The binder covers a surface of a 4Fe-4S dicluster domain-containing protein from the TACK group, made up of a helix bearing aromatic side chains, the loops around it and part of a nearby strand.

Target sequence: MKMSVLLATEKKPLIRFDMKKCAFCKICEFSCAKFHYGKYGDAISRITIIRKSPLMFKCLICTRCEKRYCITACPTKALSYKNGNIVVDEKLCNSCGDCVKACPFQGIRLHPETKMPIICDLCNGDPSCVKACPKGALSLVWLPETRK

The starting design, an 83-residue minibinder: GEVIQGSKIEVDEKLVEENKKKKLPKLRFKGISLIKKDGIYSYRLEIVDDNDEPIAKREFVYPEKVSEKTVLKQANAILKILQ

Folding the sequences together gives this model.
């Protein structure tokens, strides 16, 4: 048994967003794109900040939800939950976008070039978006499971 | 709902390492315009590369007016952190 268990073995990690601190600069999106793809671009970010009203922002990102709506919706079973993340088997994925439509948190989008689902993976436990946010509006937290 | 296996979150480390080695252009904010609407101050900026080619547009949103000089200084300091 490997003992690289994170201290929150009975907890799930998620990115917490405090919209009151957010300035809507979207640097977090560039940091995410740089970390995963070595490019700057809003369309390849696994985190998206949207403006709901003048000072109301919402963070669209995978929450590692218990229902795993994206996995259930995948017709080719290309999505699975592995080590705290939703992972994509690109050999099985047919790029249909059903996972995008099924996610109630809007935490999945298709990469504009590869057409593969792109989903937050917490950057191996050290999220680039958290480190890049100049306002401290994002943080990595470990919460208990919501149901027993 | 069982215990999450306590390993590091799996990431394609080869791809991540390759991406870190890619040469990226140096970015800066260029140009600033203020839009005041519904009591909100939005400072719209363009991100450009070191050839002044546009890469993206951004805005900083505040509930009160801030000088454009201050916004640009803050924005460029943020880019230093990113780069």

All structures and outcomes here are computed predictions, and none has been tested by experiment. Each mutant is made from the best design so far and compared with it.

The first mutant is I40L, in the binder's third strand, where isoleucine rests against target P54 and L55. With this mutation, the complex is predicted to form far more readily. Leucine keeps only P54, and the binder shifts: its V11 reaches target C123, and its N19 hydrogen bonds to the backbone of target F35. Binder R58 leaves target F30 and nears the like-charged K26, while binder L82 loses a backbone hydrogen bond to target K34. These mixed changes do not clearly explain the gain, though leucine may allow a better overall seating. I40L is carried forward.

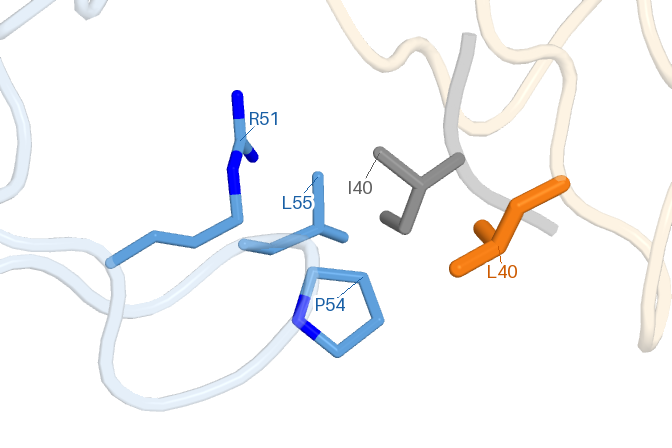
I40L beside target R51, P54 and L55, with the old side chain in gray, the new one in orange and target residues in blue. Dashes in these pictures mark polar contacts in a single prediction; the description keeps to bonds found in a majority of the models.

L24I alters a binder loop residue lying against target K34, G38, K39 and Y40. The prediction: a far worse binder. The mutant has no reliable placement on the target. Since the two side chains are the same size, branching next to the backbone may be the problem.

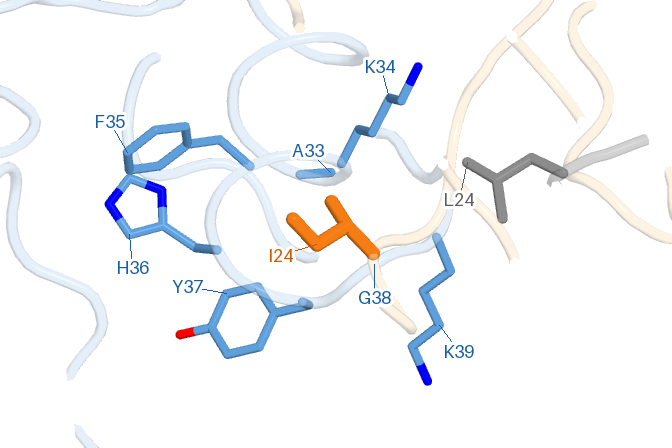
L24I overlaid on the earlier pose, with target A33 through K39.

I78V shortens a side chain in the binder's second helix that meets target C25, I27 and P134. This mutant is expected to bind far more loosely than the best design so far. Its position is uncertain, but losing a carbon plausibly leaves this nonpolar patch underfilled.

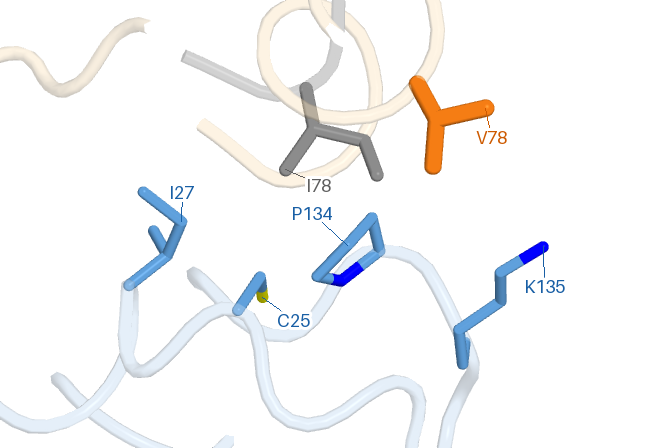
I78V overlaid on the earlier pose, with target C25, I27, P134 and K135.

V11S puts a small hydroxyl side chain in a binder loop, where valine touches target D121, C123 and N124. With serine, the modelled complex forms far less readily. No dependable arrangement emerges, perhaps because the loop needs valine's nonpolar bulk to settle against the target.

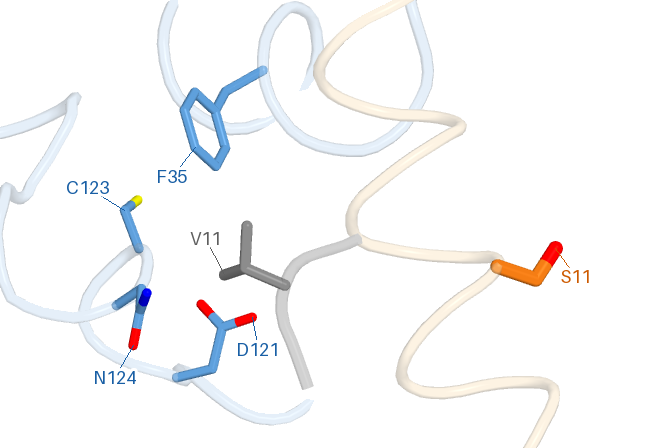
V11S overlaid on the earlier pose, with target F35, D121, C123 and N124.

V16L lengthens a residue in the binder's first helix that contacts target F35. The computed result: a much worse binder. Leucine makes no lasting target contact, and the pose shifts, restoring the backbone bond from binder L82 to target K34 but separating binder V11 from target C123. Leucine probably cannot fit where valine meets the aromatic ring.

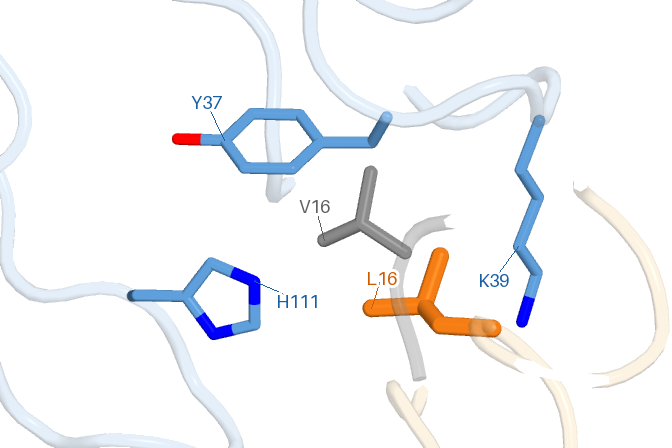
V16L with the old binder overlaid on the new pose, showing target Y37, K39 and H111.

Q83I replaces the binder's C-terminal glutamine, which only grazes target Y40. Predicted binding is far looser than for the best design so far. The mutant cannot be placed with confidence, and so slight an original contact does not explain so large a loss.

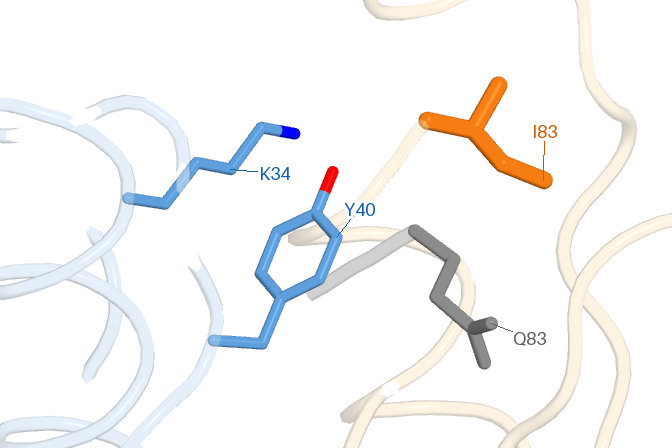
Q83I beside target K34 and Y40.

A56M enlarges a residue in the binder's fourth strand that lightly brushes target F30 and D42. If the binder takes this mutation, its complex is expected to form far less readily. There is no trustworthy pose to inspect, but methionine may overfill a space suited to a methyl group.

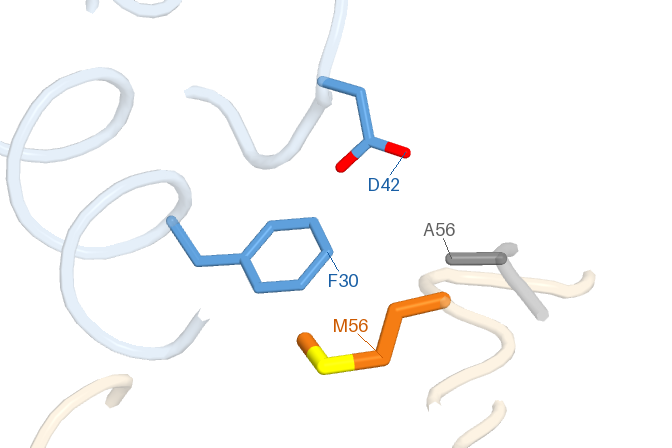
A56M beside target F30 and D42.

L82Y brings an aromatic ring to the binder's second helix, where leucine nestles among target I27, F30, S31 and Y40. The prediction: a far weaker binder. Its docking is unresolved, and tyrosine is probably too bulky for a site already lined by aromatic rings.

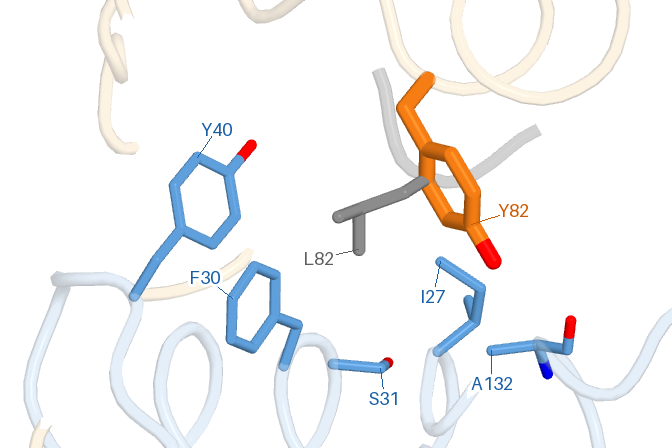
L82Y overlaid on the earlier pose, with target I27, F30, S31, Y40 and A132.

V11I adds a carbon to the binder valine that lies against target D121, C123 and N124. This mutant is predicted to bind about as tightly as the best design so far. Isoleucine retains only N124, which suggests that a branched nonpolar side chain matters more here than the individual contacts. Valine stays.

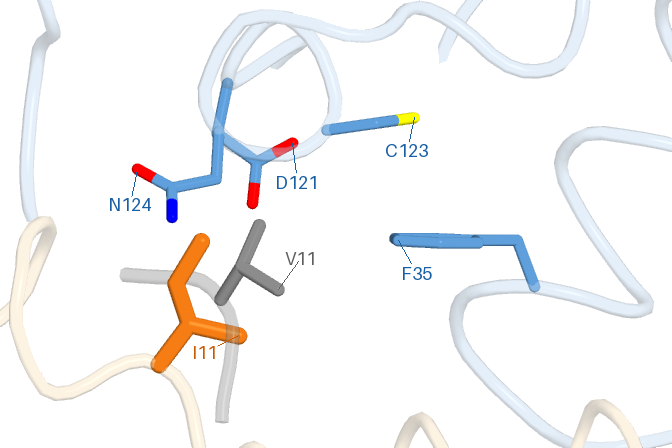
V11I beside target F35, D121, C123 and N124.

L24M places an unbranched side chain where the binder's leucine meets target K34, G38, K39 and Y40. With methionine, the complex is computed to form less readily. All those contacts persist, and binder P25 gains target Y40 while binder V11 loses target C123. The contacts say little about the cause, but together with L24I the result suggests a preference for leucine's particular shape.

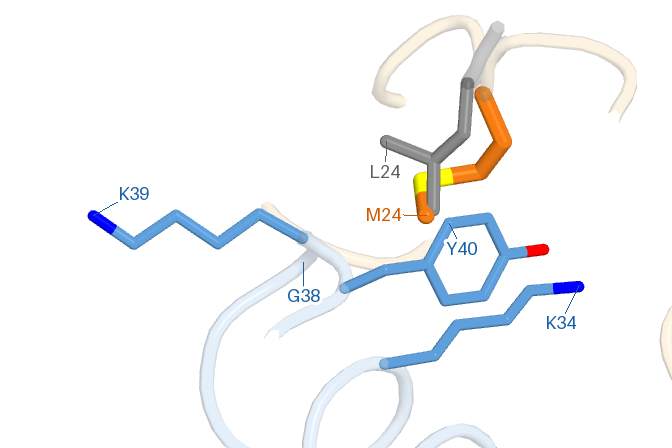
L24M beside target K34, G38, K39 and Y40.

L82V trims the binder leucine seated among target I27, F30, S31 and Y40. The modelled outcome: a better binder. Valine keeps these neighbours, and in a shifted pose its backbone hydrogen bonds to target K34 and Y40. Binder L79 now reaches target F30, binder I81 reaches target A132, and binder R58 no longer holds its charge close to that of target K26. A smaller side chain probably lets the helix settle closer, consistent with the loss for tyrosine. The best design so far becomes I40L+L82V.

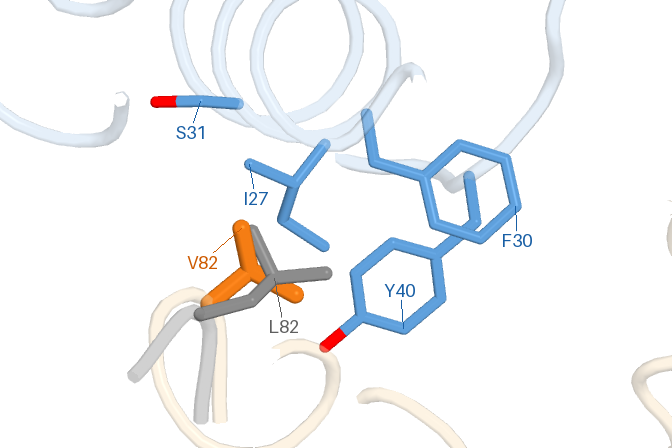
L82V beside target I27, F30, S31 and Y40.

V16L is tried on this new background, where the binder's valine still touches target F35. The mutant is predicted to hold the target far more loosely. Leucine again finds no stable partner, and a gained contact between binder V61 and target R51 does not compensate. The repeated loss points to a local need for valine's compact shape.

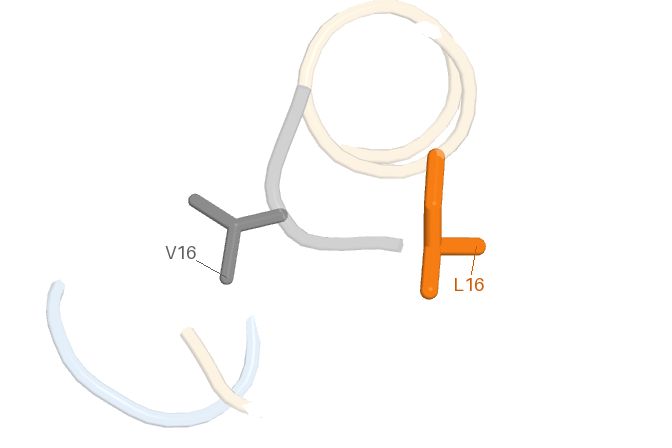
V16L with the old binder overlaid on the new pose, and no target residue near enough to draw.

L79K introduces a charge into the binder's second helix, where leucine leans on target F30. With lysine, the complex is expected to form far less readily. No convincing pose results. Lysine likely gives the ring poorer nonpolar cover, and its charge would be costly to bury.

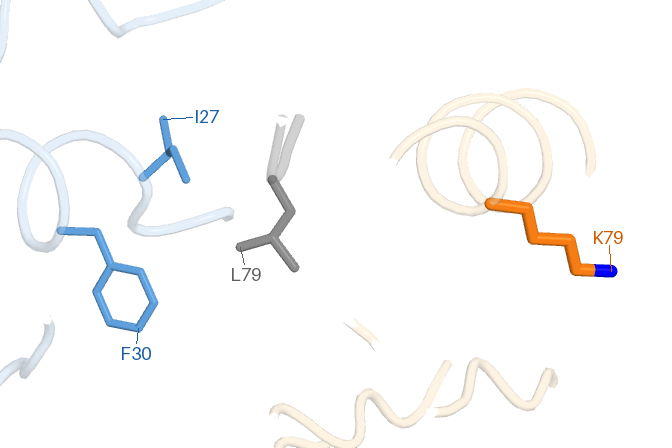
L79K overlaid on the earlier pose, with target I27 and F30.

I81F enlarges a residue of the same binder helix that contacts target A132 and P134. The prediction: essentially no change in binding. Phenylalanine keeps both partners, but binder E59 loses its salt bridge to target R51, binder L79 leaves target F30, and binder V82 loses its backbone bond to target Y40. The broader ring may offset those losses. Isoleucine stays.

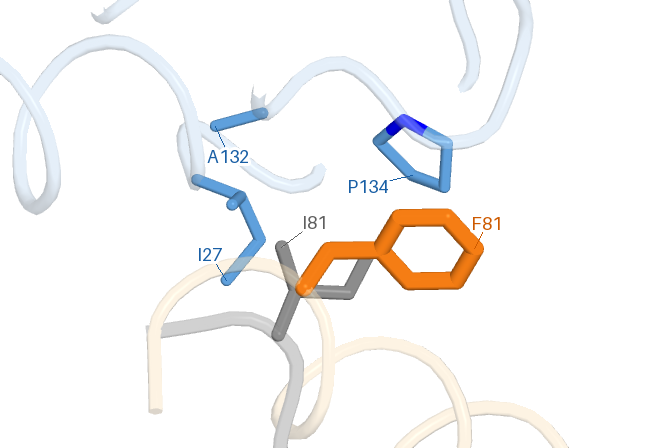
I81F beside target I27, A132 and P134.

L40E puts an acid in the binder's third strand, where leucine sits against target P54. Computed binding is far looser than for the best design so far. Glutamate still touches P54, but the binder shifts and its I9 meets target D121 and N124. Binder E59 loses its backbone bond to target R51, and binder V61 and L79 part from target L55 and F30, respectively. A carboxylate probably suits the nonpolar proline poorly and unsettles the adjoining strand.

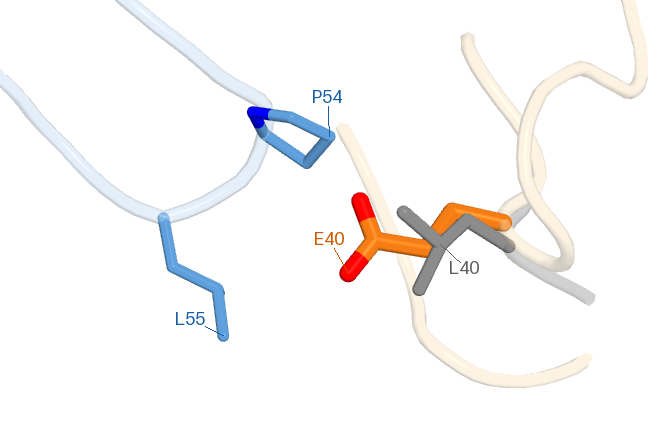
L40E beside target P54 and L55.

R58Y replaces an arginine in the binder's fourth strand that hydrogen bonds to the backbone of target C25, lies along target K26 and F30, and forms a salt bridge with target D42. With tyrosine, the complex is predicted to form far less readily. The mutant has no well-defined placement, likely because a neutral ring cannot reproduce arginine's charge pairing and flexible reach.

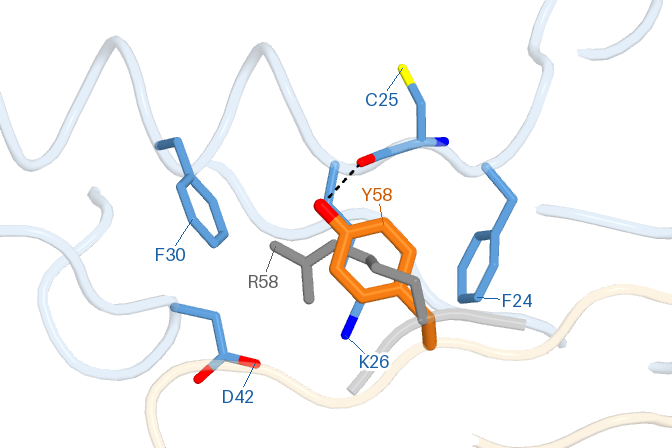
R58Y beside target F24, C25, K26, F30 and D42.

The best design overall is I40L+L82V, which has a confidently modelled interface and is predicted to bind far better than the start.

Its sequence: GEVIQGSKIEVDEKLVEENKKKKLPKLRFKGISLIKKDGLYSYRLEIVDDNDEPIAKREFVYPEKVSEKTVLKQANAILKIVQ

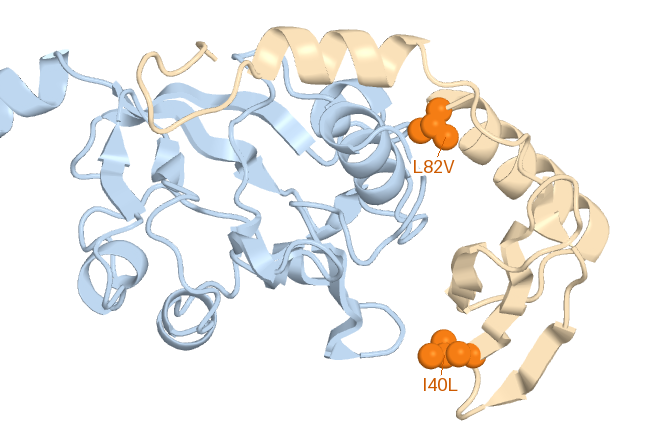
The whole final complex, with the target in pale blue, the binder in pale orange and the I40L+L82V side chains as orange spheres.

Against this target, the predictions favor closely fitted nonpolar side chains around the helix bearing target I27 and F30. Binder L27, I47, I55, A56, L79 and V82 surround F30, while binder I78 spans target C25, I27 and P134. Among the binder residues compared, they favor valine at 82, isoleucine at 78, leucine at 79 and alanine at 56. Further out, they favor leucine at 40 against target P54, leucine at 24 against target K34, G38 and Y40, and valine at 16 against target F35.

Polar contacts border this patch. The predictions favor keeping binder R58, which pairs with target D42. Binder E59 pairs with target R51, and binder N19 and K22 bond to the target backbone from F35 to Y37, though these positions were not varied. Binder position 11 tolerates isoleucine, and 81 tolerates phenylalanine. The binder changes that the predictions disfavor are extra bulk at 16, 56 or 82, a shorter side chain at 78, isoleucine or methionine at 24, serine at 11, isoleucine at 83, tyrosine at 58, and a charged residue in place of leucine, as with glutamate at 40 or lysine at 79.